A nanobody against restriction endonuclease subunit S

A tryptophan in a loop, beside helices bearing aromatic and charged side chains, is the landmark of this site on restriction endonuclease subunit S from Coriobacteriia. The sequence may be just one domain of the protein.

Target: MSSYYEKIGDGDPFCIDDELPFELPDGWAWSRLGSLCEYLHRGKTPKYSDVRKYPVFAQKCNQPTHITLEKVKFADPTSISRYGDECYLRDDDIVVNSTGAGTLGRVGLFHETILGAWPCIVPDSHVTTIRCVNRLFAPYVYRLLKSPVGQWLISSKQTGSTNQKELPATEVARFLVPVPPIKEQRRISTQTEVTLRALGV

Starting nanobody: QVQLVESGGGLVQAGGSLRLSCAASGFTSSIISEAWYRQAPGKEREWVAAIITFSGGTKYADSVKGRFTISRDNAKNTVYLQMNSLKPEDTAVYYCYVLTLYEYWGQGTQVTVSA

Here is the predicted structure of the unmutated complex.
């Protein structure tokens, strides 16, 4: 049985076996969620406006089974210009509610098609964006986080009092994720390639 | 082709017991976890019990702890939900759930608990 080690910056590696939530099948390995992501940050609430051009992804946009933009609020056009490009939600971004009694830990998988005619969307300060380096992996991470296993992890990492609980992005980045063997990863990539080719014709 | 076949649902009086089964076949990927969810009329689907396939570790929703037991038979690739001390609020359609790299849902089996 192999031990797991983590190295932070130039520091010495240290064993993390006592953090592992369960044993994995042969060929699978644990990884920190942050190590699988190119972007993992909590949003920033803009000034709101009656100008219905730039919707804001709020925690209520995450419903238990789906994402909805019904009854969204809108960012003031000058407020949204302060956001860096990476802050705008993209296809296969995972959005997690980081606060809210009863809604904390809800997980959504974002698709740009939900925007319709709206040009872009940014999350508010109650929503954390998870963007995988390999976006073909994002649907798996989404399913894992939504599953009982993932919800178990989320509830164990909440901080604060009962009425003021939150899930910090730094704790989300430290979630241990089972990573499949290369052989199973190749099946994900192949299936996605076939789908993209079919759409391209 | 992946198939999840639930059975064991039915009508039972309060205080009674039922055992749900979910036979799984056709999986080519490693199963990470299996679970039962339920959905009562007019309510959203909710998690009930989960098992981590490799370790056998189990977890339960607070509303069913001490009354429900999830287990699996590795040889038959079947997961069970033993439901004891049933209450009218347990009335719902119960769904088998399997997590691999993908997620799979059964068709559901009705459980009705009469007062």
């Amino acid at each position: 049985m192999s031990s797991y080690y983590e190295k932070i910056g130039d520091g010495d590696p240290f064993c993390i076996d006592d953090e592992l939530p369960f044993e994995l099948p042969d060929g699978w390995a644990w990884s920190r969620l942050g190590s699988l992501c190119e972007y993992l940050h909590r949003g920033k609430t803009p000034k709101y406006s009656d100008v219905r051009k730039y919707p804001v992804f709020a925690q209520k946009c995450n419903q238990p089974t789906h994402i909805t933009l019904e009854k969204v609020k809108f960012a003031d056009p000058t407020s949204i210009s302060r956001y860096g490009d990476e802050c705008y939600l993209r296809d296969d971004d995972i959005v997690v509610n980081s606060t809210g009694a009863g809604t904390l830990g809800r997980v959504g998988l974002f698709h740009e098609t939900i925007l319709g005619a709206w040009p872009c969307i940014v999350p508010d300060s109650h929503v954390t964006t998870i963007r995988c380096v390999n976006r073909l992996f994002a649907p798996y991470v989404y399913r894992l986080l939504k599953s009982p296993v993932g919800q178990w992890l989320i509830s164990s990492k909440q901080t604060g009092s009962t009425n003021q609980k939150e899930l910090p992005a730094t704790e989300v980045a430290r979630f241990l994720v089972p990573v499949p063997p290369i052989k199973e990863q190749r099946r994900i990539s192949t299936q996605t390639e076939v789908t993209l080719r079919a759409l391209g014709v | 082709q992946v198939q999840l076949v639930e059975s064991g649902g039915g009508l039972v009086q309060a205080g009674g017991s039922l055992r749900l089964s979910c036979a799984a076949s056709g999986f080519t990927s490693s199963i990470i976890s299996e679970a039962w969810y339920r959905q009562a009329p007019g309510k959203e689907r909710e998690w009930v019990a989960a098992i981590i396939t490799f370790s056998g570790g189990t977890k339960y929703a607070d509303s069913v702890k001490g009354r429900f037991t999830i287990s699996r038979d590795n040889a038959k690739n079947t997961v069970y939900l033993q439901m004891n001390s049933l209450k009218p609020e347990d009335t719902a359609v119960y769904y088998c759930y399997v997590l691999t790299l993908y997620e799979y849902w059964g068709q559901g089996t009705q459980v009705t608990v009469s007062a």

Every structure and binding effect here is predicted from modelled interfaces, not measured. Numbering is sequential along each chain, with no antibody scheme. Replacements are always in the nanobody, and each mutant is compared with the parent, the best design so far.

1. I'm curious: does L101→F in CDR3 leave the target more firmly bound? Yes, more firmly, the prediction says. Leucine lies against target Y140, P180, E184 and I188. Phenylalanine gives up E184 and a backbone hydrogen bond to target R143 but reaches F137, suggesting that a ring fills this largely hydrophobic pocket better. This mutant becomes the parent.

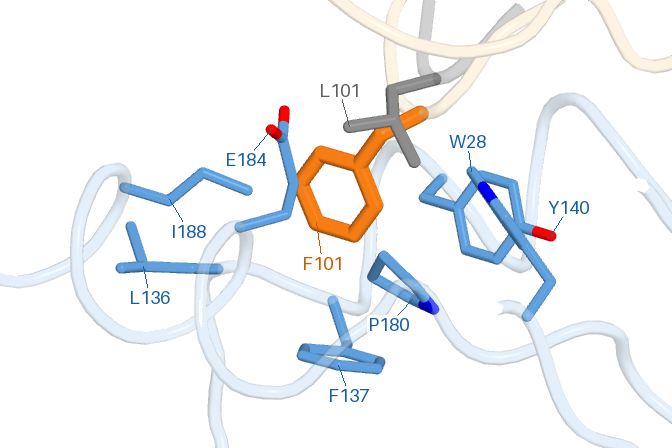
L101→F near target F137, Y140, P180 and I188, with the old side chain gray, the new one orange and target residues blue. Throughout, dashed lines are the polar contacts of just the one model drawn; the text follows the consensus of the predictions, so the two can differ.

2. If we make I31→P/I52→L, do we lose affinity? Yes, predicted affinity falls. CDR1 position 31 still only grazes target P25, and CDR2 position 52 keeps target F22 and V149. Nanobody S30 loses target W28 while I32 gains P178, but these shifts do not clearly explain the decline.

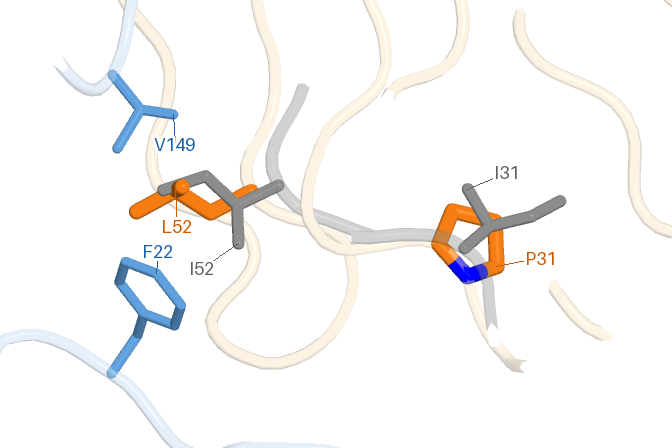
I31→P/I52→L, with target F22 and V149.

3. Can you tell me whether binding gets worse or better with F101→L/Y102→S? Far worse, most likely. Leucine regains target E184 and touches W28 but loses F137, consistent with mutant 1. Next door, tyrosine rests on target I188, whereas little serine just brushes R143. Both lost rings may contribute.

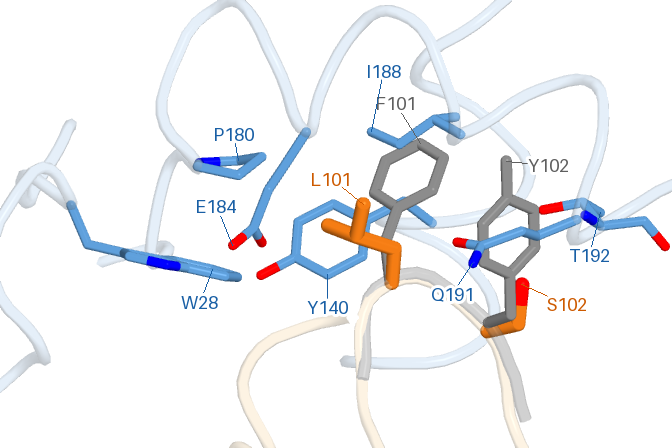
F101→L/Y102→S, with target W28, Y140, P180 and I188.

4. Does F54→K/F101→Y hold the target more firmly than the parent does? Yes, the modelled hold is firmer. In CDR2, phenylalanine lies on target P25; lysine instead meets E23 and forms a salt bridge with D26, suiting this acidic loop. Tyrosine keeps the pocket contacts at 101, and its backbone bonds to target R143. Either could be responsible, and both pass into the new parent.

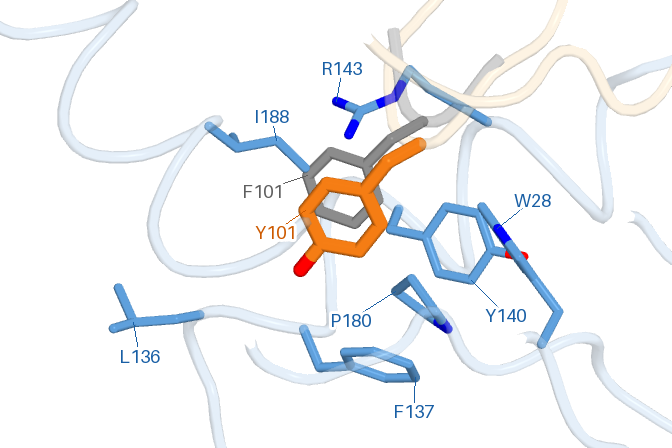
F101→Y, with target F137, Y140, R143, P180 and I188.

5. Does L99→M/Y101→V cost us affinity? Yes, it is predicted to fall. In CDR3, methionine sits against target Y140, R143 and L144, where leucine makes only light contact. Valine, however, loses target F137 and Y140 while picking up W28. The extra packing at 99 apparently cannot make up for the missing ring.

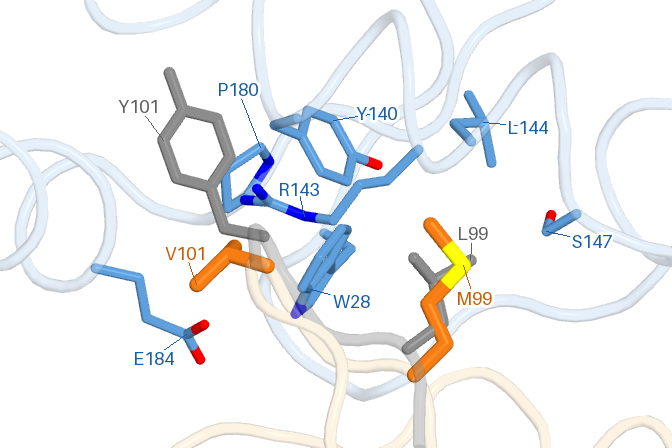
L99→M/Y101→V, with target W28, Y140, R143, L144 and P180.

6. Is binding worse or better with E103→W in CDR3? Far worse, by prediction. Glutamate lies along target R143 and pairs with K146. Tryptophan touches R143 and P139 but cannot form the salt bridge, and nanobody Y101 loses its backbone bond to R143. This basic patch seems to want negative charge more than bulk.

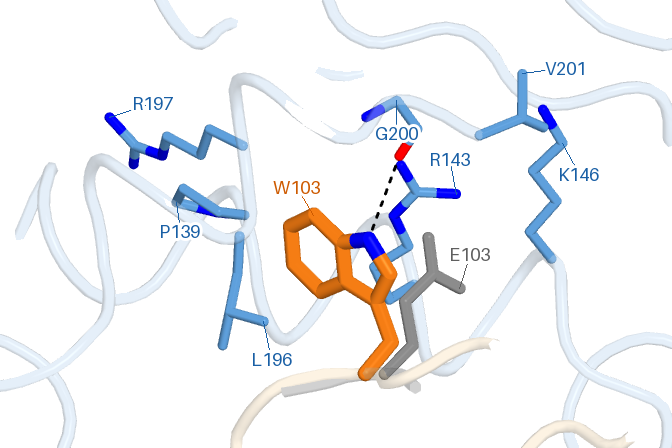
E103→W, with target P139, R143 and K146.

7. I wonder whether I52→V/K54→F gives a firmer grip. No, the computed grip is weaker. The shorter valine keeps target F22 but loses W152. Phenylalanine regains target P25 at the expense of the D26 salt bridge, and nanobody E103 parts from target K146. This fits a useful lysine at 54 without isolating it.

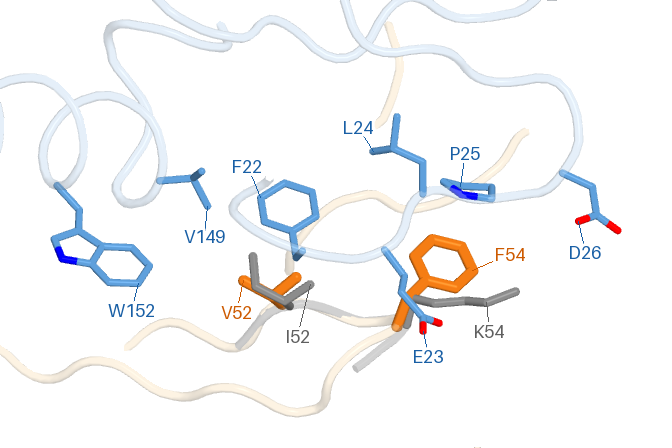
I52→V/K54→F, with target F22, E23, P25, D26 and W152.

8. If we make S30→N/Y101→R, is affinity lost? Yes, a large loss is predicted, and no reliable pose emerges. In the parent, CDR1's S30 nestles against target P25 and W28 and hydrogen-bonds to E184. Asparagine may crowd that spot, or arginine may bring charge into the hydrophobic pocket; both explanations are conjecture.

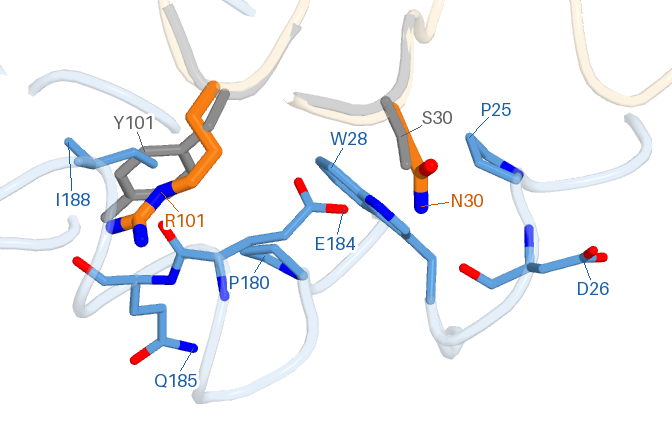
S30→N/Y101→R laid onto the parent's pose, with target P25, W28, P180 and E184.

9. Which way does binding go with I52→V/L99→P? Far worse, most likely, with no trustworthy placement on the target. The parent's L99 only skims target R143, L144 and S147, so there is little contact to lose. Proline may instead distort the CDR3 backbone, though valine, also present in mutant 7, could share the blame.

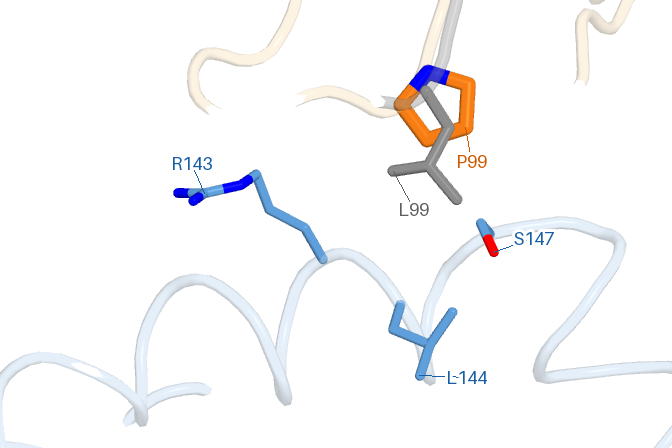
L99→P laid onto the parent's pose, with target R143, L144 and S147.

10. Would I32→M/L99→I leave the target more firmly bound? No, far less firmly in the prediction, which settles on no dependable arrangement. The parent's I32, in CDR1, touches target F22 and W28. Both replacements stay hydrophobic but change the branching, so shape may matter, although there are no reliable new contacts to explain the result.

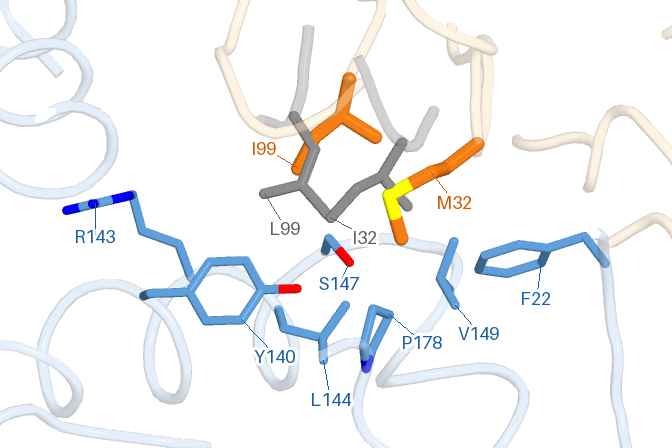
I32→M/L99→I, with target F22, Y140, R143 and L144.

11. Do we give up affinity with S29→F/I32→F in CDR1? Yes, predicted affinity drops sharply. Position 29 hardly reaches target E184 either way. F32 adds target L24, Y140 and P178 to F22 and W28, yet nanobody K54 loses target E23, and E103 its salt bridge to target K146. The added bulk may unseat the nanobody; more contact need not mean a better fit.

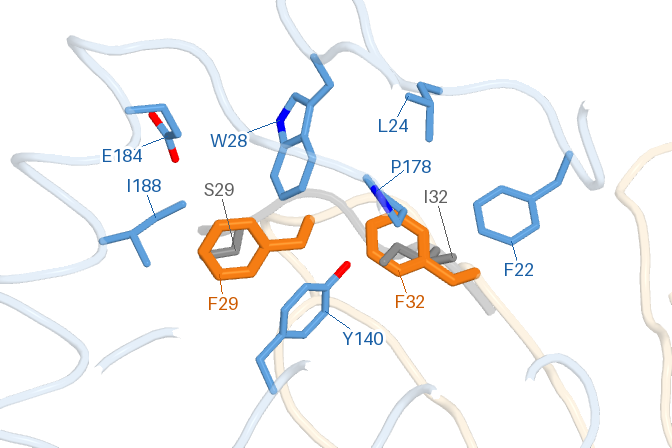
S29→F/I32→F, with target F22, L24, W28, Y140 and P178.

12. Could you say whether Y102→F makes binding worse or better? Most likely neither. Removing the hydroxyl sacrifices hydrogen bonds to target T192 and the I188 backbone, but the ring still rests on I188. Nanobody Y101 also gains a bond to the target L136 backbone. The hydroxyl at 102 appears dispensable, though the parent keeps its tyrosine.

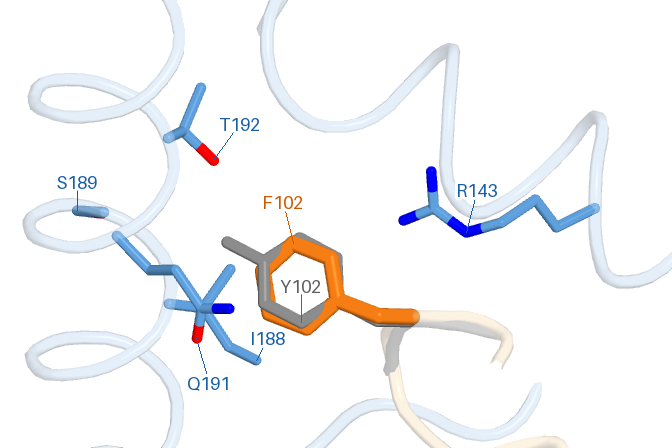
Y102→F, with target R143, I188 and T192.

13. I'm curious whether Y97→M in CDR3 tightens the hold. No, the modelled hold is much looser. Tyrosine lies against target S147, whereas methionine finds no lasting contact. That seems little to lose for so large an effect, so the rigid ring may also brace CDR3.

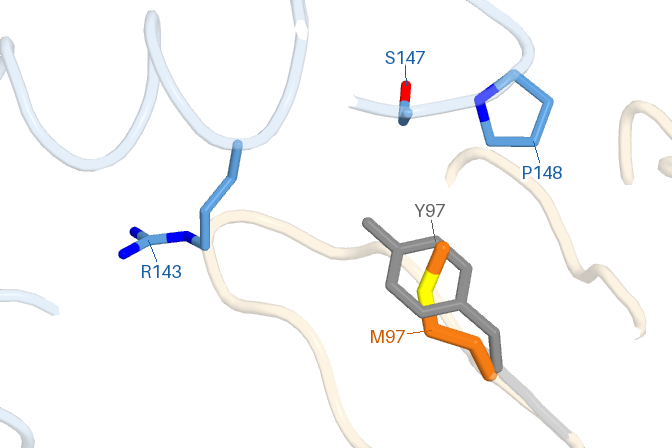
Y97→M, with target R143, S147 and P148.

14. If we make I32→L/K59→F, do we lose affinity? No, we are predicted to gain it. Leucine keeps target W28 and trades F22 for P178. In CDR2, phenylalanine takes over lysine's contact with target W152, plausibly a better partner for that indole ring. Nanobody L99 also settles onto target L144. Neither replacement is tested alone, and both enter the new parent.

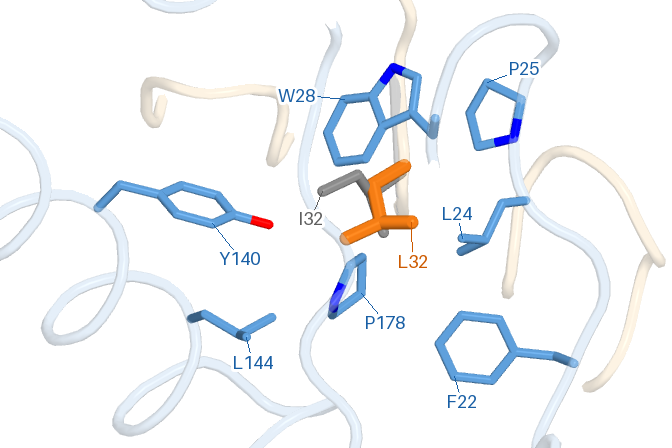
I32→L, with target F22, W28, Y140 and P178.

15. Does binding worsen or improve with A50→S in CDR2? Most likely neither. Alanine sits against target P148, which serine touches only lightly, and framework E44 loses its hydrogen bond to target T65. A small polar side chain seems tolerated without offering anything, so the parent retains alanine.

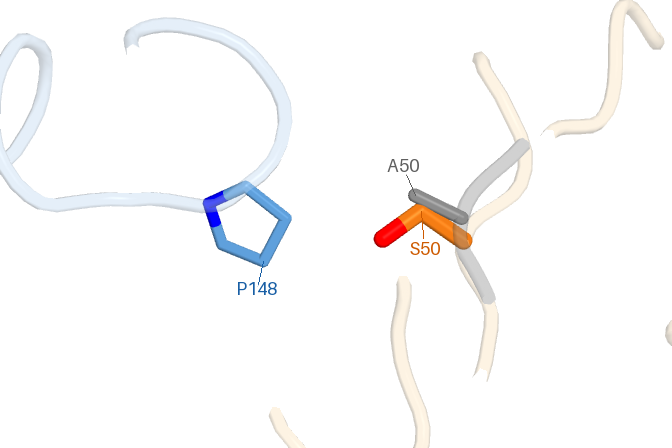
A50→S, with target P148.

16. Is the target held more firmly with A35→Q/I52→P? No, far less firmly by prediction, and no credible pose is found. In the parent, CDR1's A35 touches target P148, while I52 covers target F22 and V149. Glutamine may be too large for that space, and proline may bend CDR2, but their effects cannot be separated.

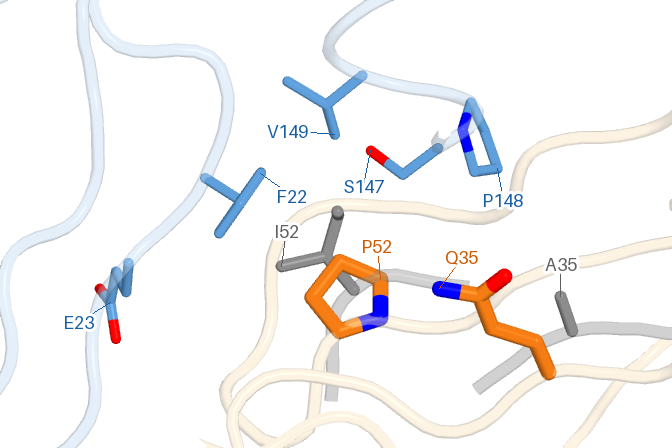
A35→Q/I52→P, with target F22, P148 and V149.

The best design is mutant 14, carrying I32→L/F54→K/K59→F/L101→Y. Its modelled interface is confident, and its predicted binding is far better than the starting nanobody's.

Final nanobody: QVQLVESGGGLVQAGGSLRLSCAASGFTSSILSEAWYRQAPGKEREWVAAIITKSGGTFYADSVKGRFTISRDNAKNTVYLQMNSLKPEDTAVYYCYVLTYYEYWGQGTQVTVSA

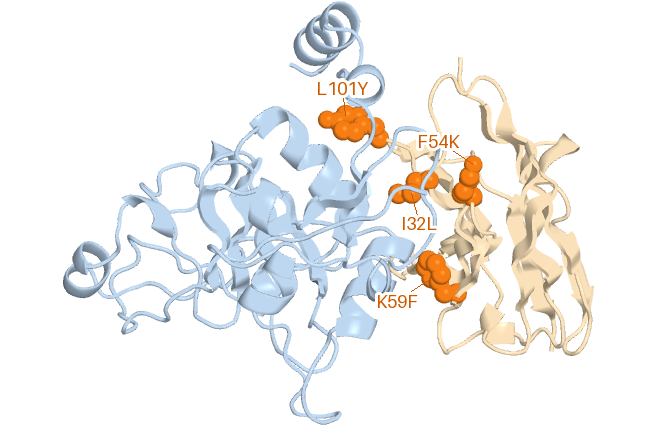
The whole final complex, with the target pale blue, the nanobody pale orange and the changed side chains as orange spheres.

The predictions favor an interface led by CDR3: an aromatic ring at 101 among target F137, Y140 and P180, tyrosine or phenylalanine at 102 on target I188, tyrosine at 97 on target S147, and glutamate at 103 facing target R143 and K146.

With less certainty, since these positions change only in pairs, they favor leucine at 32 against target W28, lysine at 54 beside target D26, and phenylalanine at 59 on target W152. They also favor keeping S30 by target E184, I52 on target F22, L99 on target L144, and small residues at 35 and 50 around target P148.

The predictions argue against giving up the rings at 97 and 101 or the glutamate at 103. Prolines at 31, 52 or 99, and added bulk in CDR1, appear only in paired mutants that fare worse and are best treated with caution.